Mutations at the interface of an antibody Fv with an N-acetyltransferase

The starting design was an antibody Fv that sat mainly against loops of 2,3,4,5-tetrahydropyridine-2,6-dicarboxylate N-acetyltransferase. All structures and effects described here were computed, not measured.

Target sequence: MGKNYVDIEDGRGGTLRYRKHANGRGLIAHGAKVHPQAVVEAGAYVEPGAKVGAGAHVARGAWIEPEAIVGVNARIEAHAHIGQGAVIGDGATIGVRTEIGTGAHIARGAKIGDDETVAAGMNLDTDRKGLWLAA

Starting design: VH: QVQLQESGAGLVKPSETLSLTCGVAGGSINNYAWSWIRQPPGKGLEWIGEILSEGNTMYNPSLKSRVTISVDTSKSQFSLKLSSVTAADTAVYYCAREGRIGAVYYGFEYWGQGTLVTVSS VL: DIQMTQSPSILSASVGDRVTITCRASQSIDDFLAWYQQKPGKAPTLVIYIASKLQSGVPSRFSGTESGTEFTLTISSLQPDDFATYYCQQYELDSWTFGQGTKLEIK

Backbone model:
Amino acid sequence: MGKNYVDIEDGRGGTLRYRKHANGRGLIAHGAKVHPQAVVEAGAYVEPGAKVGAGAHVARGAWIEPEAIVGVNARIEAHAHIGQGAVIGDGATIGVRTEIGTGAHIARGAKIGDDETVAAGMNLDTDRKGLWLAA
Amino acid sequence: QVQLQESGAGLVKPSETLSLTCGVAGGSINNYAWSWIRQPPGKGLEWIGEILSEGNTMYNPSLKSRVTISVDTSKSQFSLKLSSVTAADTAVYYCAREGRIGAVYYGFEYWGQGTLVTVSS
Amino acid sequence: DIQMTQSPSILSASVGDRVTITCRASQSIDDFLAWYQQKPGKAPTLVIYIASKLQSGVPSRFSGTESGTEFTLTISSLQPDDFATYYCQQYELDSWTFGQGTKLEIK
């Protein structure tokens, strides 16, 4: 077993320390809380203060910004971006390359499709994503 | 209020399989992690393993080769099987639910009363 | 595997005393630490989680602190109900372990 952390430049002259998550090898920043039975795939990032619940799956290339919350059993598909402080409810699914804006709230069990953008601060309190997408 | 209750045989012969069931009442089994912990008489606590309501498991490495934990969400139950027991497996066995605040899991918030299982000829 | 070492193993104290129980992790566990109280013949009960947060229903005389890999449970003014065995427990990635326990006895 090699070194369990990686230091990455933060673009402001400092560095951030990440540990490799045992379940998937994704990068977990110091100060993030990720349950051991969450999967965080290689190429994904979980930033400081973010939280990822048991059974959640953060796919490759996904980015969980600072203070964001990924609920129990939620699925964050490849290259999705979860904005700072956003809340993804238990069992929700966020599609491939979808962007969830800063502070947005996604209801438990909601399914947001691929290539969507959810505005900052938006509160999606329904899991009828079909109606949302059809609009 | 969530209530947990262990059940199963209190006496198991050496080399046989210890089998326990935890019944969950007063709350949903879904979206939580469920654990087994044991305590030999007069000694400390040892975590055995956990199961998510979806069936995924994580086991104590020292017991992993002998442990199977399973869940039946339709019956609101989860179970423990520990194979090839010896006298060293004599203990009070507890089932427990992990506490959570939002996505953060921590410690064991609810415990069953515990059941003594004795391994003896 | 992360080892949790508690001290002292036995602590004798009187009602009204301030008592401190220490738990040391063999490596960094961030704040993934809980404290439990267990009375004879009973299941453990959660006292502190996330190193310093008080579980609902636990009296405010209980507190937890951390410094590096050292964690402390403090009871500011010991009450008769507080005589019990106390366990720390780490729940860091993929290996969950308890300390060996501290028995708090009446002097």

Numbering is sequential along each chain, and binder residues carry the prefix VH or VL. VH E50, L52 and M58 gathered around target Q37, while VH N31 and E54 hydrogen-bonded to target N73. CDR-H3 reached target K33, H35, K51, V72 and D90. VL D31 and F32 met target K33, and VL W96 rested on target P36. Each round mutated the best design so far, the parent sequence, and was compared with it.

(1) VH Y105R replaced a CDR-H3 tyrosine that lay against target H35. The variant was predicted to bind worse and could not be placed reliably on the target. An aromatic ring may suit the histidine better than a flexible, charged chain.

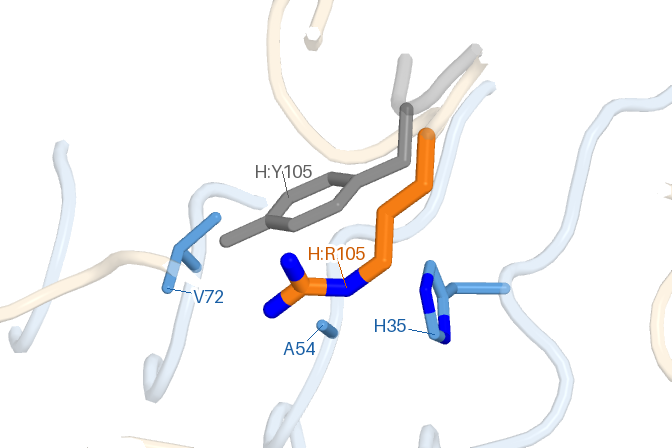
VH Y105R near target H35, A54 and V72, with the old side chain in gray, the new one in orange and target residues in blue. Each close-up shows one of several predicted models, with close polar atoms joined by dashes; a bond that most other predictions lack is treated as absent in the text.

(2) VH T57P altered a CDR-H2 residue that only grazed target Q37. Predicted binding was weaker, and the binding mode uncertain. With so little contact at stake, proline's restriction of the backbone was a plausible cause.

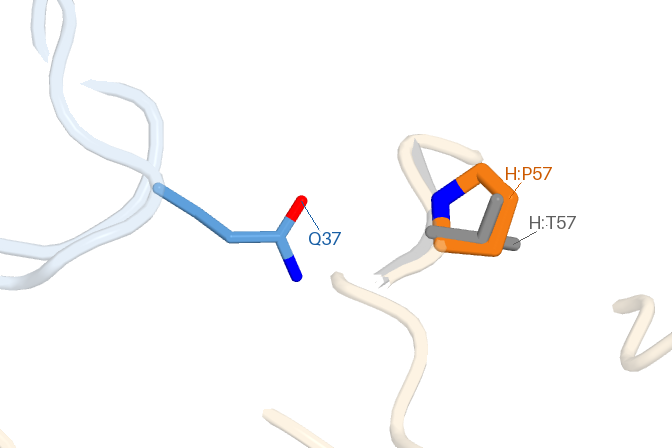
VH T57P beside target Q37.

(3) VH L52R put arginine in place of a CDR-H2 leucine nestled against target Q37 and A54. It came out behind in the prediction. No dependable arrangement emerged, but a long cation may fit poorly where a compact nonpolar group had sat.

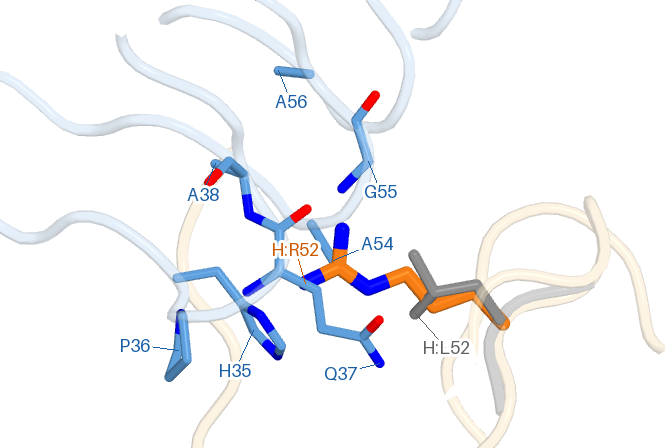
VH L52R with target residues including Q37 and A54.

(4) VH R100Y was combined with VL D31N. The CDR-H3 arginine had leaned on target V72 and formed a salt bridge with target D90, while the CDR-L1 aspartate had paired with target K33. The modelled interaction got weaker, leaving the new contacts unclear. Each mutation removed a paired charge, so either could have been responsible.

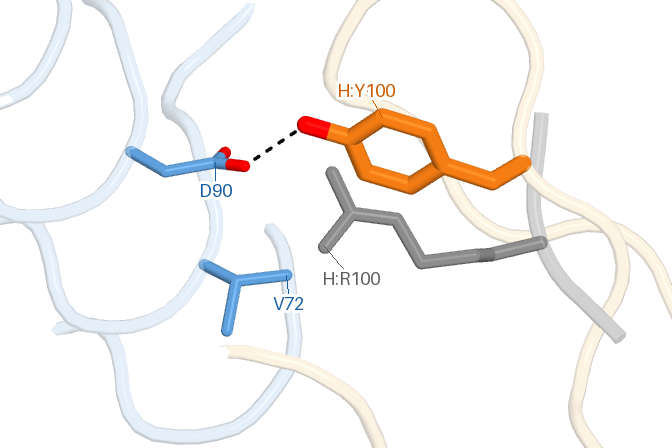
VH R100Y near target V72 and D90.

(5) VH L52Q and N56Y changed the leucine against target Q37 and A54 and a CDR-H2 asparagine at the edge of target Q37. Together they were predicted to weaken binding. The complex was poorly defined, and lost nonpolar packing was only one possible reason.

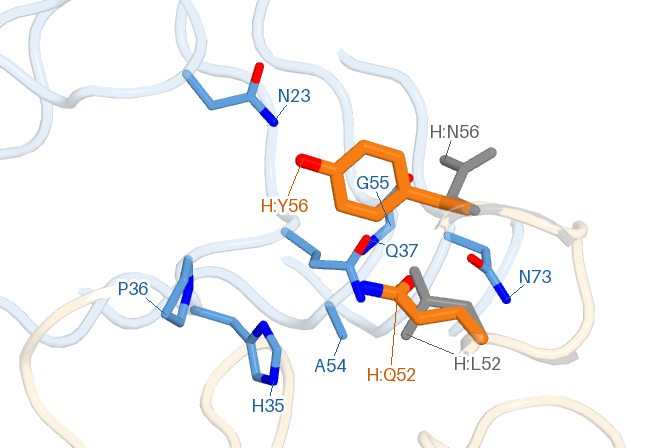
VH L52Q and N56Y with target residues including P36, Q37 and A54.

(6) VH N56D and VL L93D, the latter in CDR-L3, replaced residues that brushed target Q37 and P36, respectively. This variant was predicted to bind worse and had no trustworthy placement. Such faint original contacts did not explain the result.

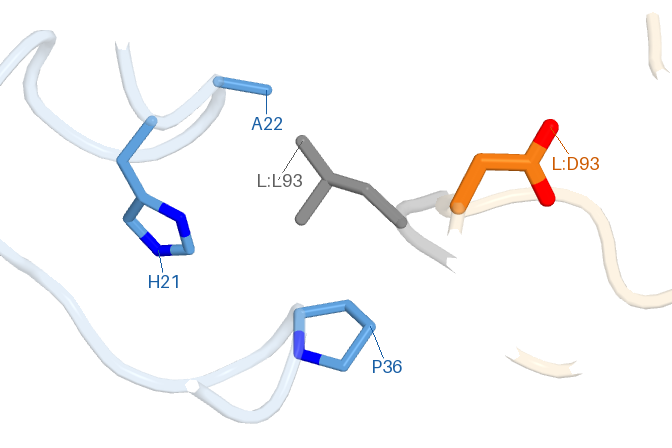
VL L93D near target H21, A22 and P36.

(7) VH T57P, at the margin of target Q37, was joined by VL D31Q, which neutralized a salt-bridge partner of target K33. The pair came out behind in the prediction, without a settled orientation. Since the proline had been unfavorable alone, the glutamine's effect remained unknown.

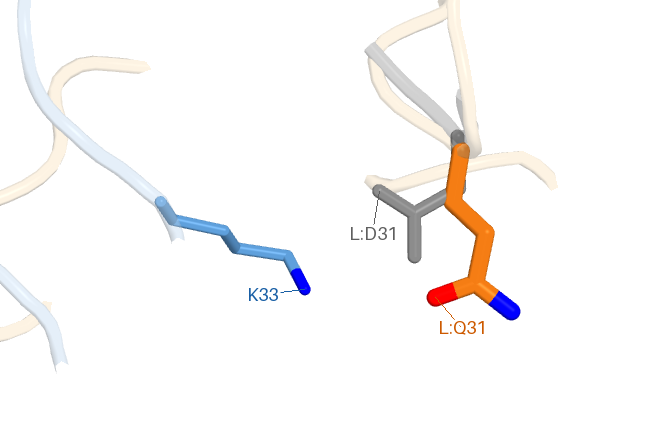
VL D31Q beside target K33.

(8) VL I50D in CDR-L2 and VL L93I changed residues in marginal contact with target K33 and P36, respectively. Predicted binding was far stronger, and both mutations entered the parent sequence. VL D50 formed a salt bridge with target K33, whereas VL I93 held no consistent contact. A second carboxylate beside the lysine was the likelier cause, although this round did not separate the two mutations.

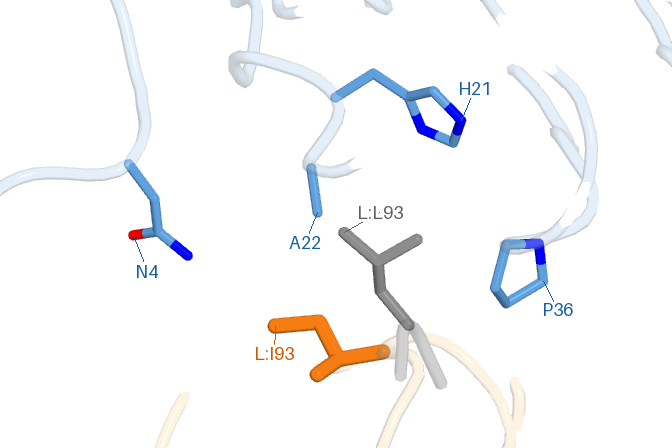
VL L93I near target N4, H21, A22 and P36.

(9) VH L52F and A103H enlarged the leucine against target Q37 and A54 and a CDR-H3 alanine against target K51. The modelled interaction got much weaker. The Fv could not be positioned with confidence, perhaps because one or both rings crowded a close fit.

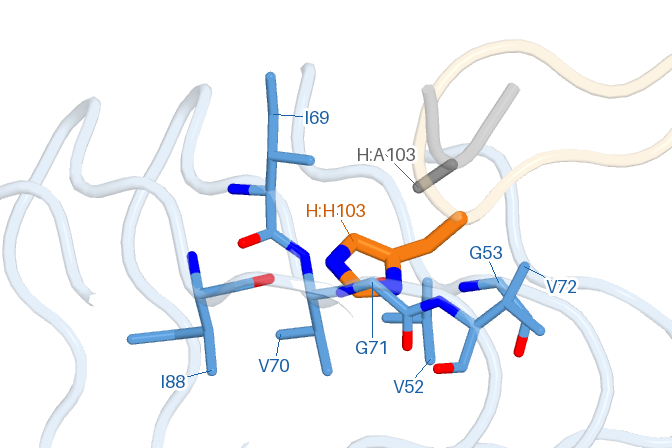
VH A103H with target residues including V52, I69 and V72.

(10) VL F32Y added a hydroxyl to the CDR-L1 ring lying along target K33. It was predicted to strengthen binding and was carried forward. The tyrosine kept the lysine contact, but VH Y105 lost its packing and backbone hydrogen bond with target V34, and VL E92 lost a salt bridge to target R19. These changes did not account for the gain.

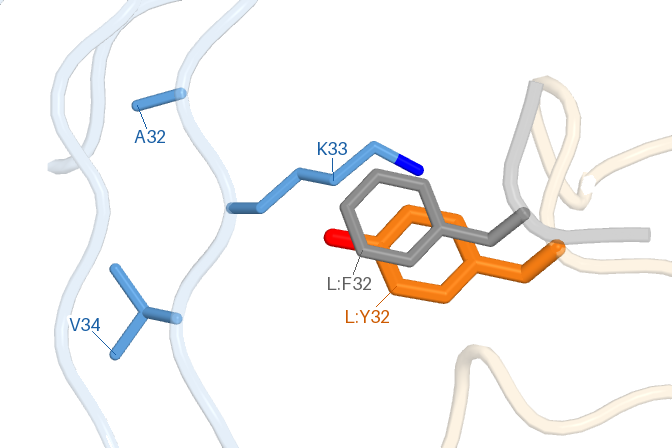
VL F32Y near target A32, K33 and V34.

(11) VH R100N shortened the residue engaging target V72 and D90, while VL S28I changed a CDR-L1 position with no regular target contact. The variant was predicted to bind far worse. The asparagine only skimmed target V72 and made no salt bridge, and VH E98 lost its packing against target H35. New packing of VH A103 against target G71 did not compensate, nor did hydrogen bonds from VL D30 to target H30 and from VL Y32 to the backbone of target A32. Loss of the arginine seemed the likelier cause.

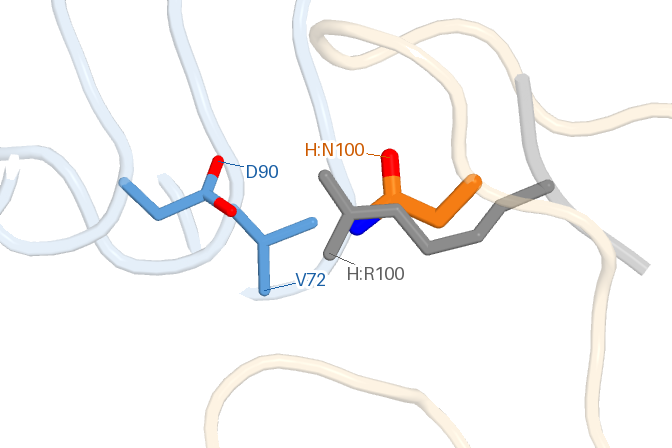
VH R100N near target V72 and D90.

(12) VH E50L and E54H replaced two CDR-H2 glutamates that hydrogen-bonded to target Q37 and N73, respectively. Predicted binding was much weaker, with no clear geometry. Carboxylates accept hydrogen bonds well from such amides, and losing either could have mattered.

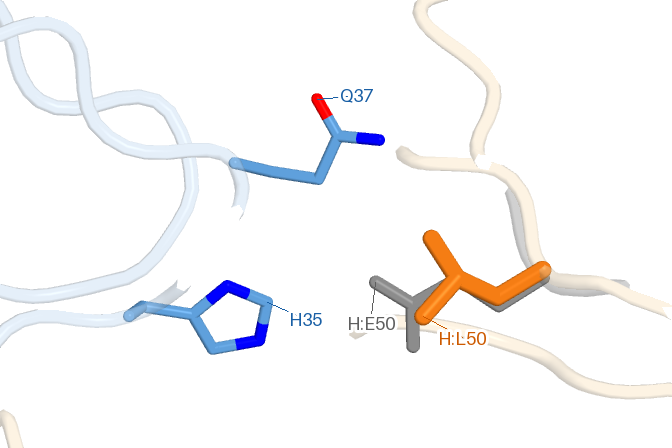
VH E50L near target H35 and Q37.

(13) VH L52F and R100P altered the leucine on target Q37 and A54 and the arginine on target V72 and D90. The combination came out far behind in the prediction, and its contacts could not be assigned. Proline cannot form a salt bridge and may have distorted CDR-H3, though the phenylalanine could also have contributed.

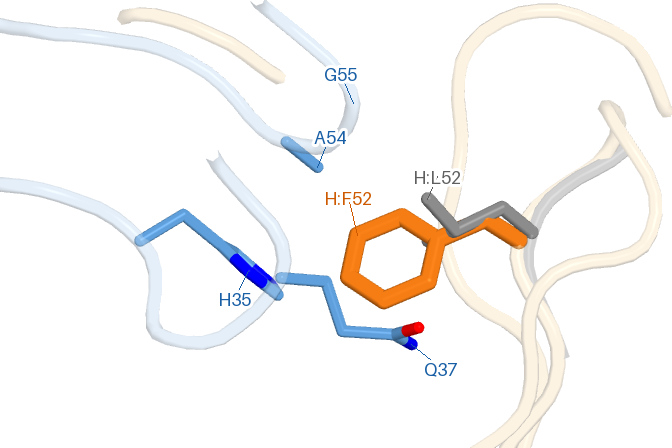
VH L52F near target H35, Q37, A54 and G55.

(14) VH E54T and R100W exchanged a hydrogen-bond partner of target N73 and the salt-bridge partner of target D90. They were predicted to weaken binding greatly, and no reliable complex resulted. Threonine may have been too short, and tryptophan offered bulk without a positive charge.

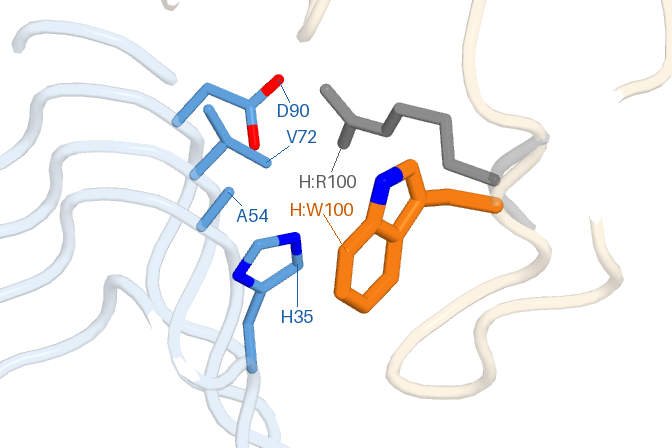
VH R100W near target H35, A54, V72 and D90.

(15) VL D50V replaced the aspartate paired with target K33. The modelled interaction got weaker. Valine made no lasting target contact, and although VL D30 took up a salt bridge to the lysine, this apparently did not make up the loss. The result supported a role for the aspartate in round 8.

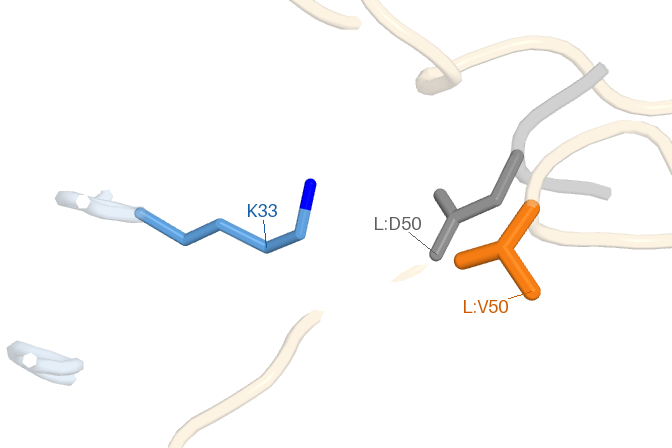
VL D50V beside target K33.

(16) VH E109D in CDR-H3 and VL I93L, a return to the starting leucine, changed two residues without persistent target contacts. The variant was predicted to bind better and became the parent sequence. VH D109 still had no stable partner, while VL L93 lightly touched target M1, G2, K3, R19 and P36, and VL E92 gained packing against target K3. A closer fit to the target's N-terminus may have helped, but neither mutation was tested alone.

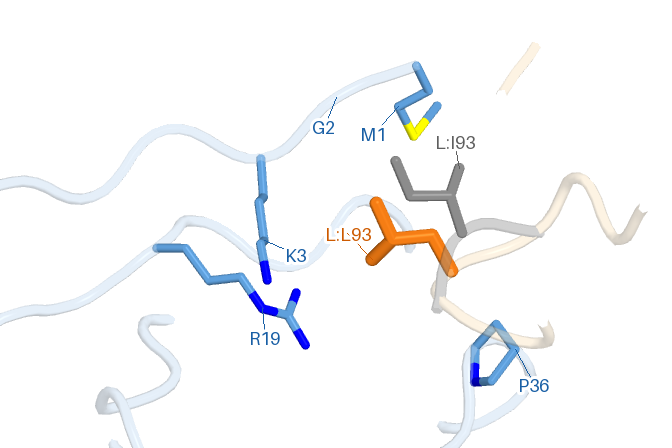
VL I93L near target M1, G2, K3, R19 and P36.

(17) VH R100N, now on its own, replaced the arginine spanning target V72 and D90. Predicted binding was far weaker. The salt bridge disappeared and contact with target V72 became faint, while packing was lost between VH E54 and target N73 and between VL E92 and target K3. This mutation alone thus sufficed for a large loss, probably because asparagine lacks both the reach and the charge.

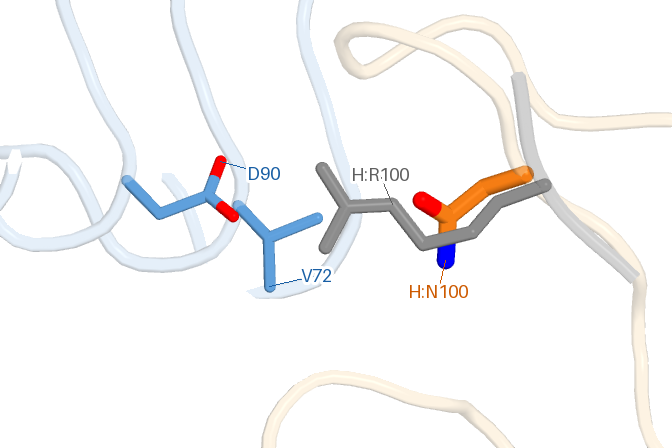
VH R100N beside target V72 and D90.

The best design was that of round 16, which differed from the start by VH E109D, VL F32Y and VL I50D. It was predicted to bind far better than the starting design, and its interface was modelled with confidence.

Final design: VH: QVQLQESGAGLVKPSETLSLTCGVAGGSINNYAWSWIRQPPGKGLEWIGEILSEGNTMYNPSLKSRVTISVDTSKSQFSLKLSSVTAADTAVYYCAREGRIGAVYYGFDYWGQGTLVTVSS VL: DIQMTQSPSILSASVGDRVTITCRASQSIDDYLAWYQQKPGKAPTLVIYDASKLQSGVPSRFSGTESGTEFTLTISSLQPDDFATYYCQQYELDSWTFGQGTKLEIK

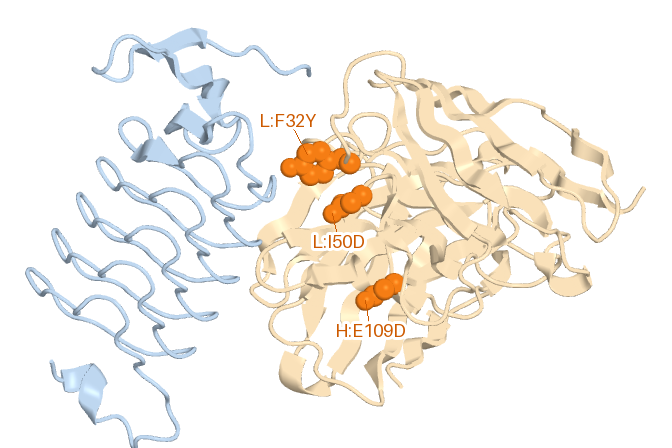
The final complex, with the target in pale blue, the binder in pale orange and side chains that differ from the start as orange spheres.

Overall, the predictions favored complementary charge at two sites: a long, positive arginine at VH 100 reaching across target V72 to D90, and aspartates at VL 31 and 50 around target K33. Single mutations supported this at VH 100 and VL 50. They also favored tyrosine over phenylalanine at VL 32 beside that lysine, an aromatic ring at VH 105 against target H35, and a nonpolar leucine at VH 52 against target Q37 and A54.

The final model also held hydrogen bonds from VH E50 to target Q37, VH E98 to target H35, and VH N31 and E54 to target N73, along with salt bridges from VL D30 and E92 to target K3, though none was tested singly. The predictions argued against removing the paired charges at VH 100 and VL 50, placing arginine at VH 52 or 105, introducing proline at VH 57, enlarging VH 52 and 103 together, or replacing both glutamates at VH 50 and 54.